A phenylalanine on a helix of carbon monoxide dehydrogenase subunit G marks our target site. Around it lie leucines, valines and an isoleucine, bordered by lysines and arginines.

Target sequence: MELEGSRTIAADRQTVWAKLNDPETLKACISGCQELTGSPEEGFEATVVQKVGPVKATFKGQVRLENLNPPESYTLVGEGKGGVAGFAKGSADVKLTEVPEGTQLDYKVDAQVGGKLAQLGNRIVGGFARKMADQFFESFKDQVEGAPAA

Starting minibinder, 68 residues in three helices: SNFSEDEYAKIFILFLAAAQVDDETFYIALSLIQKGVEKGLSFEEIIKILEDFLEKKEKEKEEEEEEQ

The two are predicted to dock like this:
């Protein structure tokens, strides 16, 4: 399944690019992220917890950056480890364009699941992927533009 | 029936949690949502049923692990 989106961020492209590659910024923007370790050069390992009422699910996986063209674009490639996590794969193409208001960030996500989760179909998988992408990039915009209160 | 994207996201999380318990729990969760939709239950009613079921299954799994 595929989805795409766009955000305009009030910061220059070099600043936005630096934040896209900053582990602390990424950790803050990934909803439910408990731990994010690694580097852009070596890849990241993430632990994420998501909850619905009293029920929780834990994601573990690896994220790599590929096709780097600083400060303009890259591809984010992710996959889960083991069991259910080993059956989740995704990529996000991210492109930064200079605009008068700052930087336009465009993204295109391709997400696939295998095993038992494949039986859920594209609507359920797509709903989660959309929610995660929207939450990430809205939080990212806020992080780059700075919090009003500190 | 059709849910919103946000509602589908919650369903995904619940099924991921179900799969992390075991295969039987995952397939029972599928049956529960199918039956709820067939009966015309609301999203909130279906999610409550799934939450209650999965909370019990997670607790049962924790108790079994403590006894080993």
């Amino acid at each position: 399944m595929e989805l795409e989106g766009s955000r305009t961020i009030a910061a220059d492209r070099q600043t936005v690019w630096a934040k896209l590659n900053d582990p602390e910024t990424l950790k803050a923007c990934i909803s439910g992220c408990q731990e994010l370790t690694g580097s852009p050069e070596e890849g990241f390992e993430a632990t994420v917890v998501q909850k619905v009422g009293p029920v929780k699910a834990t994601f573990k996986g690896q994220v790599r950056l590929e096709n780097l063209n600083p400060p303009e674009s890259y591809t984010l490639v992710g996959e889960g480890k083991g069991g259910v996590a080993g059956f989740a794969k995704g990529s996000a193409d991210v492109k930064l364009t200079e605009v008068p208001e700052g930087t336009q960030l465009d993204y295109k996500v391709d997400a696939q699941v295998g095993g038992k989760l494949a039986q859920l179909g594209n609507r359920i998988v797509g709903g989660f992927a959309r929610k995660m992408a929207d939450q990430f990039f809205e939080s990212f915009k806020d992080q780059v533009e700075g919090a009003p209160a500190a | 029936s059709n849910f919103s994207e946000d509602e589908y996201a919650k369903i995904f999380i619940l099924f991921l949690a179900a799969a992390q318990v075991d295969d039987e729990t995952f397939y029972i969760a599928l049956s529960l949502i199918q039956k709820g939709v067939e009966k015309g239950l609301s999203f909130e009613e279906i999610i409550k049923i799934l939450e209650d079921f999965l909370e019990k299954k997670e607790k049962e799994k924790e108790e079994e692990e403590e006894e080993q």

Nothing here is measured in the laboratory; structures and outcomes alike are computed predictions.

Binder helix 1 lies against that phenylalanine, F128, and spans the target's helical and strand surfaces. Helix 2 meets target K116 to L120, and helix 3 meets the turn around P54. Each design is compared with the parent sequence, the best so far, and its substitutions carry forward only if it improves on that parent.

## Design 1: D6L/F15Y

In helix 1, binder D6 grazes target K131 and F15 rests on L120. What happens if one loses its charge and the other gains a hydroxyl?

Result: The pair is predicted to be harmless, and the parent stays. L6 settles against K131 and Y15 also reaches I124, while binder E51 leaves V52.

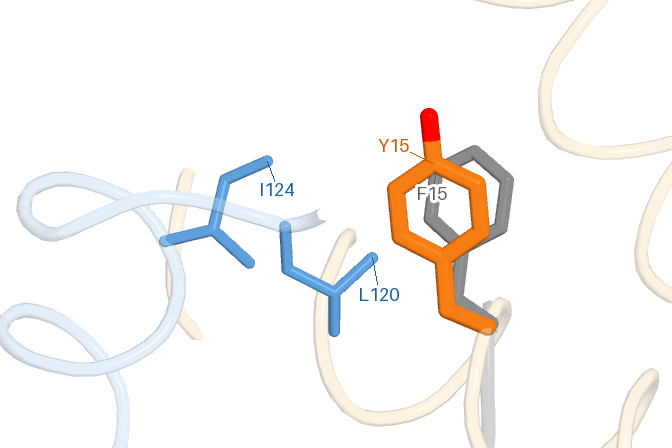
F15Y beside target L120 and I124, with the old side chain gray, the new one orange and target residues blue. Only one of the repeated predictions is pictured each time, with dashes for its possible hydrogen bonds; the text goes by what most predictions agree on, which may be fewer bonds.

## Design 2: Y8D/F12W

Binder Y8 lies on target R123 and I124, and F12 sits among L117, L120, I124, V125 and F128. Do an acid and a larger ring suit these helix 1 positions?

Result: This is a predicted loss. D8 adds G127, while W12 gains V113 but loses I124. The indole may fit less well, or a charge beside I124 may be costly.

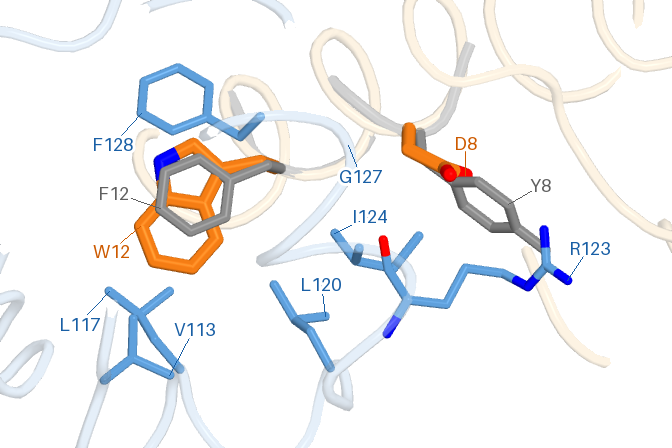
Y8D/F12W with target V113, R123, I124 and F128.

## Design 3: F15I/A19P

Binder F15 touches target L120, and A19, late in helix 1, brushes V84 and K116. How do isoleucine and proline fare?

Result: The design is far less likely to bind, by the model. I15 keeps L120, P19 skims V84 and A85, and binder Y27 loses its hydrogen bond to Q119. Proline lacks a backbone NH and may distort the helix, although losing the ring could also matter.

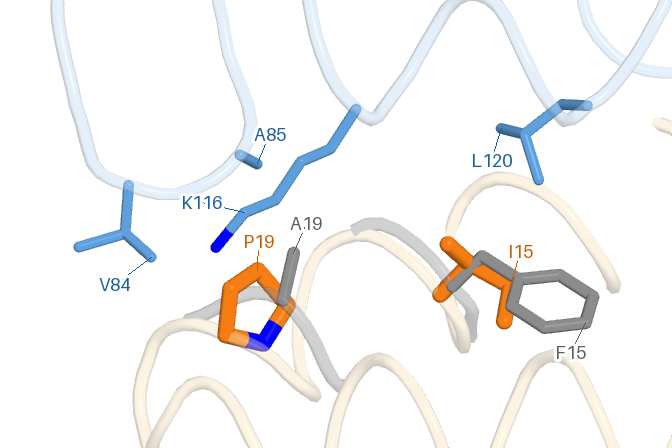
F15I/A19P with target V84, A85, K116 and L120.

## Design 4: Y8N/L54V

Binder Y8 contacts target R123 and I124, while L54 in helix 3 contacts V55. What if both shrink?

Result: We get a predicted gain, and this becomes the parent sequence. N8 and V54 keep the same partners, so the contacts neither explain the gain nor assign it to one substitution.

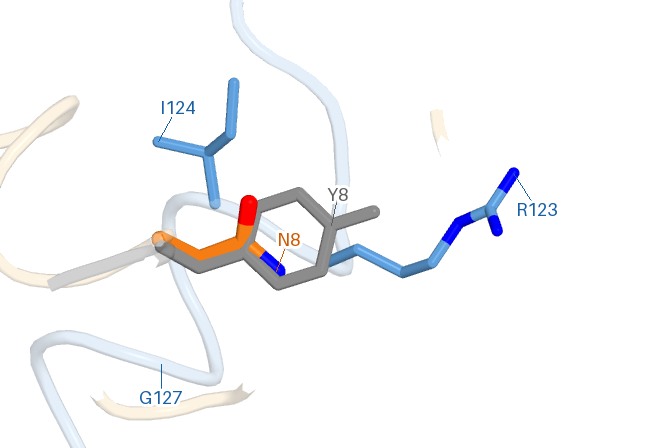
Y8N beside target R123, I124 and G127.

## Design 5: E5Y/Q20R

At opposite ends of helix 1, binder E5 leans on target R130 and Q20 hydrogen-bonds to the T58 backbone. Is there a use for bigger side chains here?

Result: The model scores this below the parent. Y5 adds G127 and R20 keeps the backbone bond. Both substitutions make the binder less negative, which may suit this basic site poorly.

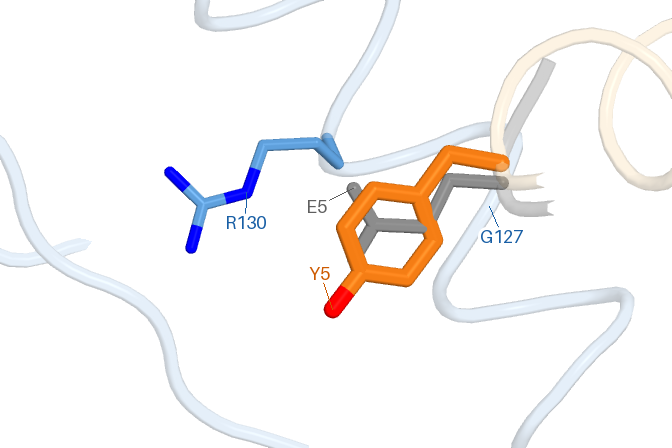
E5Y beside target G127 and R130.

## Design 6: I13V/F26N

Binder I13 meets target Q50, V52 and F128, and F26 in helix 2 covers K116 and L120. What follows from trimming the first and making the second polar?

Result: A weaker binder is expected. It docks differently, with V13 on L120 and F128 and N26 lacking any lasting contact. Losing the ring's hydrophobic cover of L120 is a plausible cause.

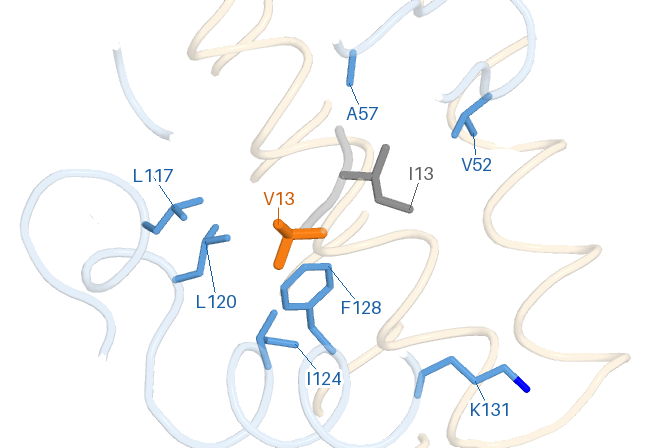
I13V with target V52, L120 and F128.

## Design 7: A9M/F15Y

Binder A9 sits against target F128 and K131, and F15 against L120. How does a long methionine do alongside the tyrosine?

Result: The pair is predicted to be harmful. M9 keeps the same partners, Y15 adds I124, and binder E5 and D6 form salt bridges to R130 and K131. Since F15Y is tolerated in design 1, crowding at position 9 seems the likelier cause.

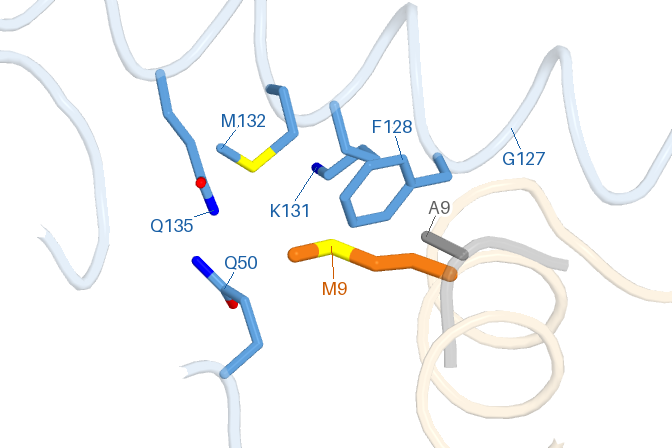
A9M with target Q50, F128, K131 and M132.

## Design 8: L14R/A17M

Facing the target's strands, binder L14 touches V52 and V55, and A17 touches A57. How does this surface take charge and bulk?

Result: The predicted loss is large. R14 keeps both valines and hydrogen-bonds to the V52 backbone, and M17 adds V55, but binder L16 loses A57 and E51 loses V52. The longer side chains may disrupt their neighbors' packing on this nonpolar patch.

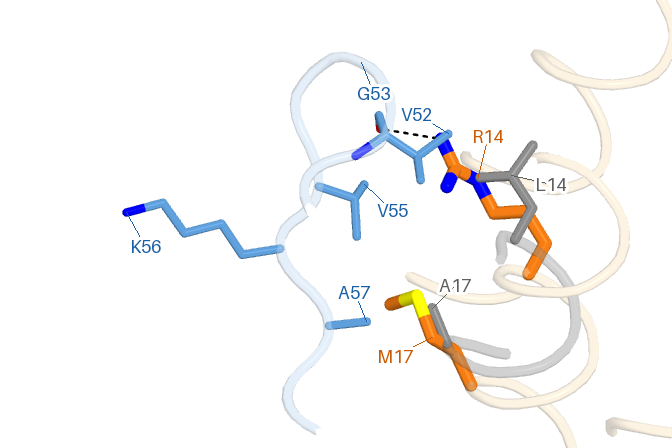
L14R/A17M with target V52, V55 and A57.

## Design 9: N8Y/D23P

Binder N8 contacts target R123 and I124, and D23 in helix 2 forms a salt bridge with K116. What if tyrosine returns and proline replaces the acid?

Result: By the model, this design is less likely to bind. Y8 keeps the same partners, and P23 rests on V84 and K116 without the salt bridge. Either the missing charge pair or the reversal at position 8 could be responsible.

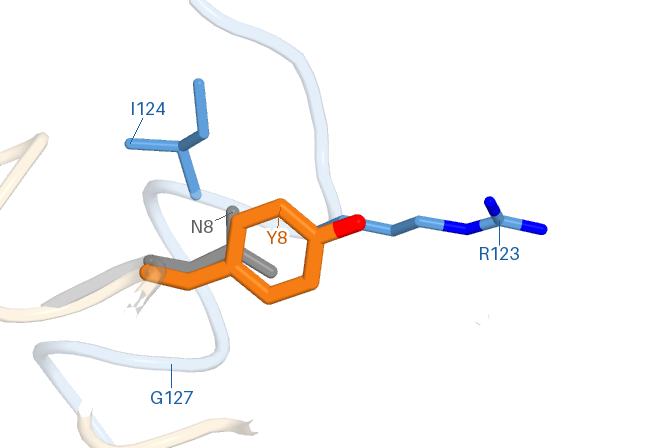
N8Y beside target R123, I124 and G127.

## Design 10: F12V/E55Q

Binder F12 nestles among target L120, I124, V125 and F128, while E55 in helix 3 touches P54. Will a smaller hydrophobe and a neutral amide serve?

Result: A much weaker binder is expected. V12 reaches only F128, and binder N8, I13 and L16 also lose contacts, whereas Q55 keeps P54. Valine probably leaves the hydrophobic pocket underfilled.

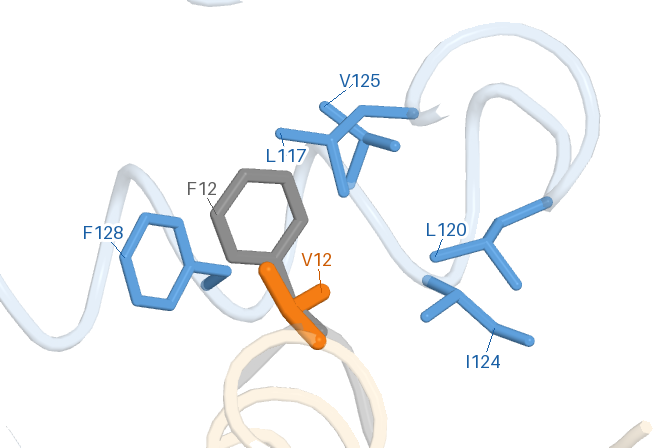
F12V with target L120, I124, V125 and F128.

## Design 11: N8D/F26Y

Binder N8 lies by target R123 and I124, and F26 by K116 and L120. What do an added charge and a hydroxyl bring?

Result: They bring a predicted loss. D8 forms a salt bridge with R123, and Y26 hydrogen-bonds to Q119 but leaves L120, while binder Y27 loses its own bond to Q119. The new polar contacts may not repay the lost hydrophobic packing.

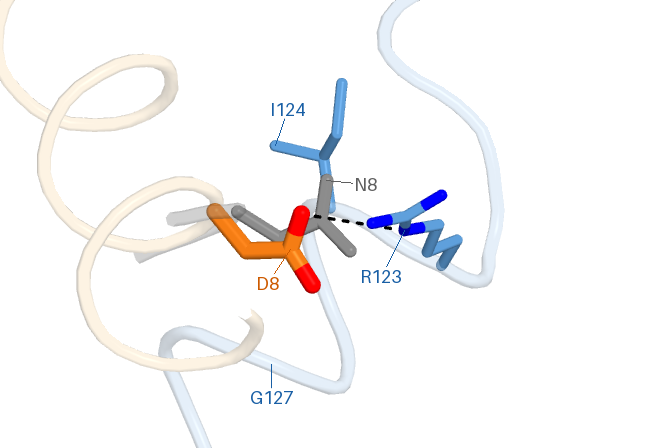
N8D beside target R123, I124 and G127.

## Design 12: E5Q/L16V

Binder E5 touches target R130, and L16 lies on strand residues A57 and F59. Does neutralizing one and shortening the other matter?

Result: The prediction is about level, so the parent stays. Q5 keeps R130, and V16 keeps both partners and adds L117, suggesting some latitude at both positions.

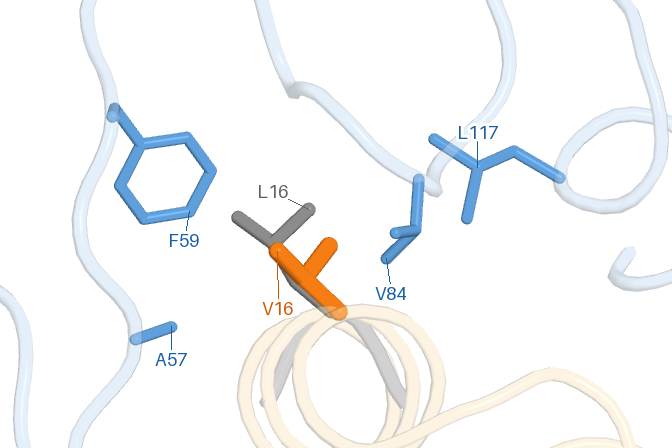
L16V with target A57, F59, V84 and L117.

## Design 13: I33L/E58Q

Binder I33 in helix 2 has no consistent target contact, and E58 in helix 3 only skims P54, V55 and K56. What do conservative substitutions do at these margins?

Result: The design scores above the parent in the model and replaces it. Q58 hydrogen-bonds to the K56 backbone, L33 grazes I124, and binder I47 now meets V52. The amide may secure helix 3 at the strand edge, though neither substitution is tested alone.

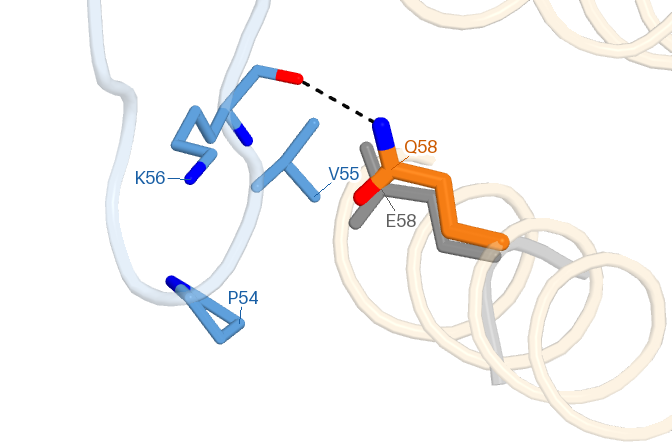
E58Q beside target P54, V55 and K56.

## Design 14: E5D/Y27D

Binder E5 rests on target R130, and Y27 in helix 2 hydrogen-bonds to Q119. How do aspartates compare?

Result: Predicted binding is about unchanged, and neither is kept. D5 forms a salt bridge with R130 and D27 with K116, but binder D23 loses its bridge to that lysine. One acid seems simply to displace another.

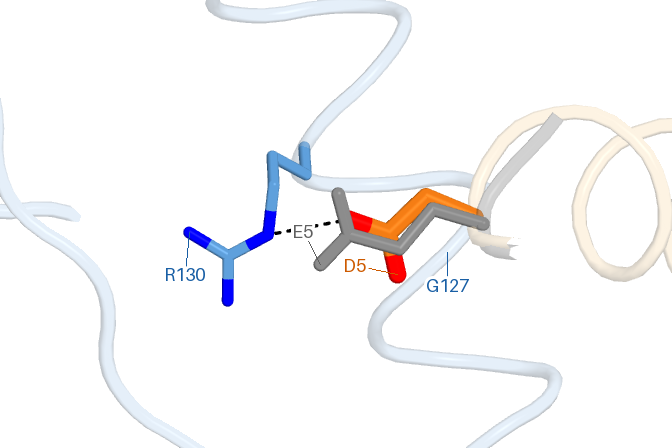
E5D beside target G127 and R130.

## Design 15: E5D/K48R

Binder E5 contacts target R130, whereas K48 in helix 3 has no regular target partner. What if each changes shape but keeps its charge?

Result: The model sees neither gain nor loss, and the parent stands. D5 again bridges to R130 and R48 stays off the interface. That bridge may be too exposed to water to add much.

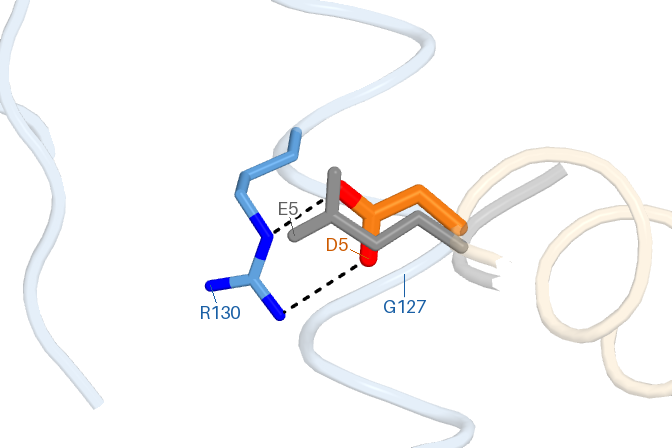
E5D with target G127 and R130.

## Design 16: E5D/E51T

Binder E5 meets target R130, and E51 in helix 3 lies along V52 and P54. What comes of shortening both?

Result: The substitutions are predicted to be harmless but are not kept. D5 repeats its salt bridge and T51 touches V55 instead, apparently an even trade.

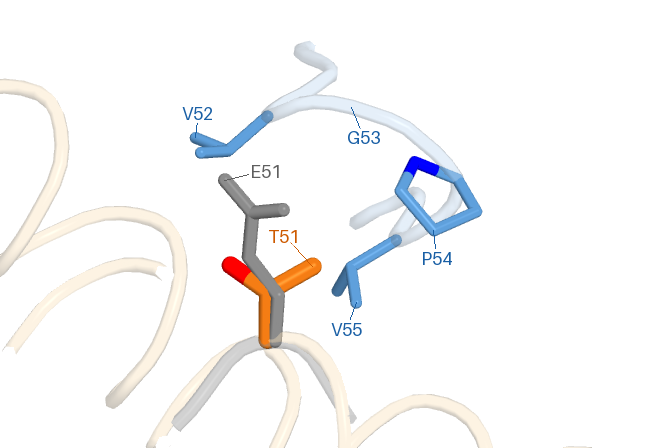
E51T beside target V52, P54 and V55.

## Design 17: I13V/E55L

Binder I13 contacts target Q50, V52 and F128, and E55 contacts P54. How do valine and leucine fare there?

Result: The design scores about level with the parent, which stays. Both residues keep their partners, though binder E51 leaves P54. Valine's tolerance here points to F26N as the likelier problem in design 6.

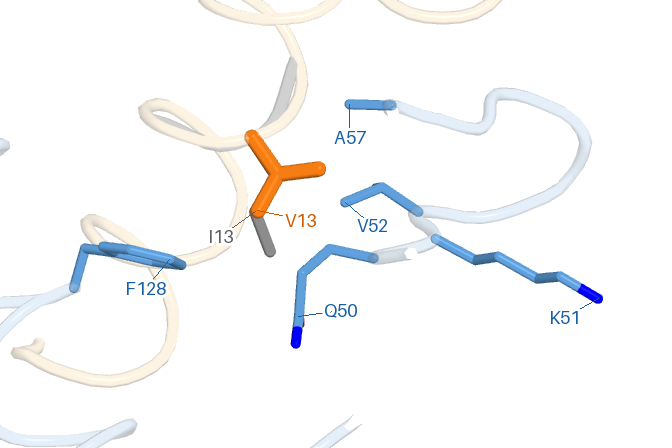
I13V with target Q50, V52 and F128.

## What the target asks of a binder

The best design overall is design 13, which carries Y8N/I33L/L54V/E58Q. It is expected to be a stronger binder than the start, and its interface is confidently predicted.

Final sequence: SNFSEDENAKIFILFLAAAQVDDETFYIALSLLQKGVEKGLSFEEIIKILEDFVEKKQKEKEEEEEEQ

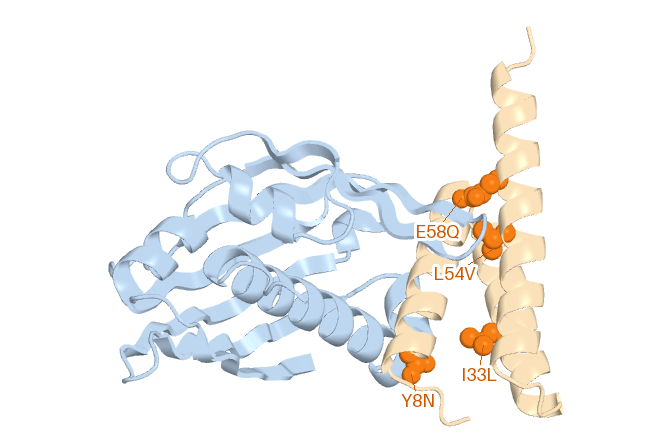
The final complex, with the target pale blue, the binder pale orange and substituted side chains as orange spheres.

The predictions favor a hydrophobic center, with binder F12 among target L120, I124, V125 and F128, and binder F26 over L120. Nearby they favor small residues at binder positions 9 and 17 and aliphatic ones at 13, 14 and 16, with valine tolerated at 13 and 16.

At the rim, the favored arrangement puts binder N8 by target R123, V54 on V55 and acidic D23 against K116, while the amides Q20 and Q58 bond to the target's strand backbone. Binder positions 5, 51 and 55 appear more permissive.

Because substitutions come in pairs, individual preferences remain inferences. The predictions argue against resizing F12, making position 26 more polar, putting bulk or charge into the close nonpolar contacts, and placing proline in the contacting helices. Extra salt bridges at the rim bring no evident predicted gain.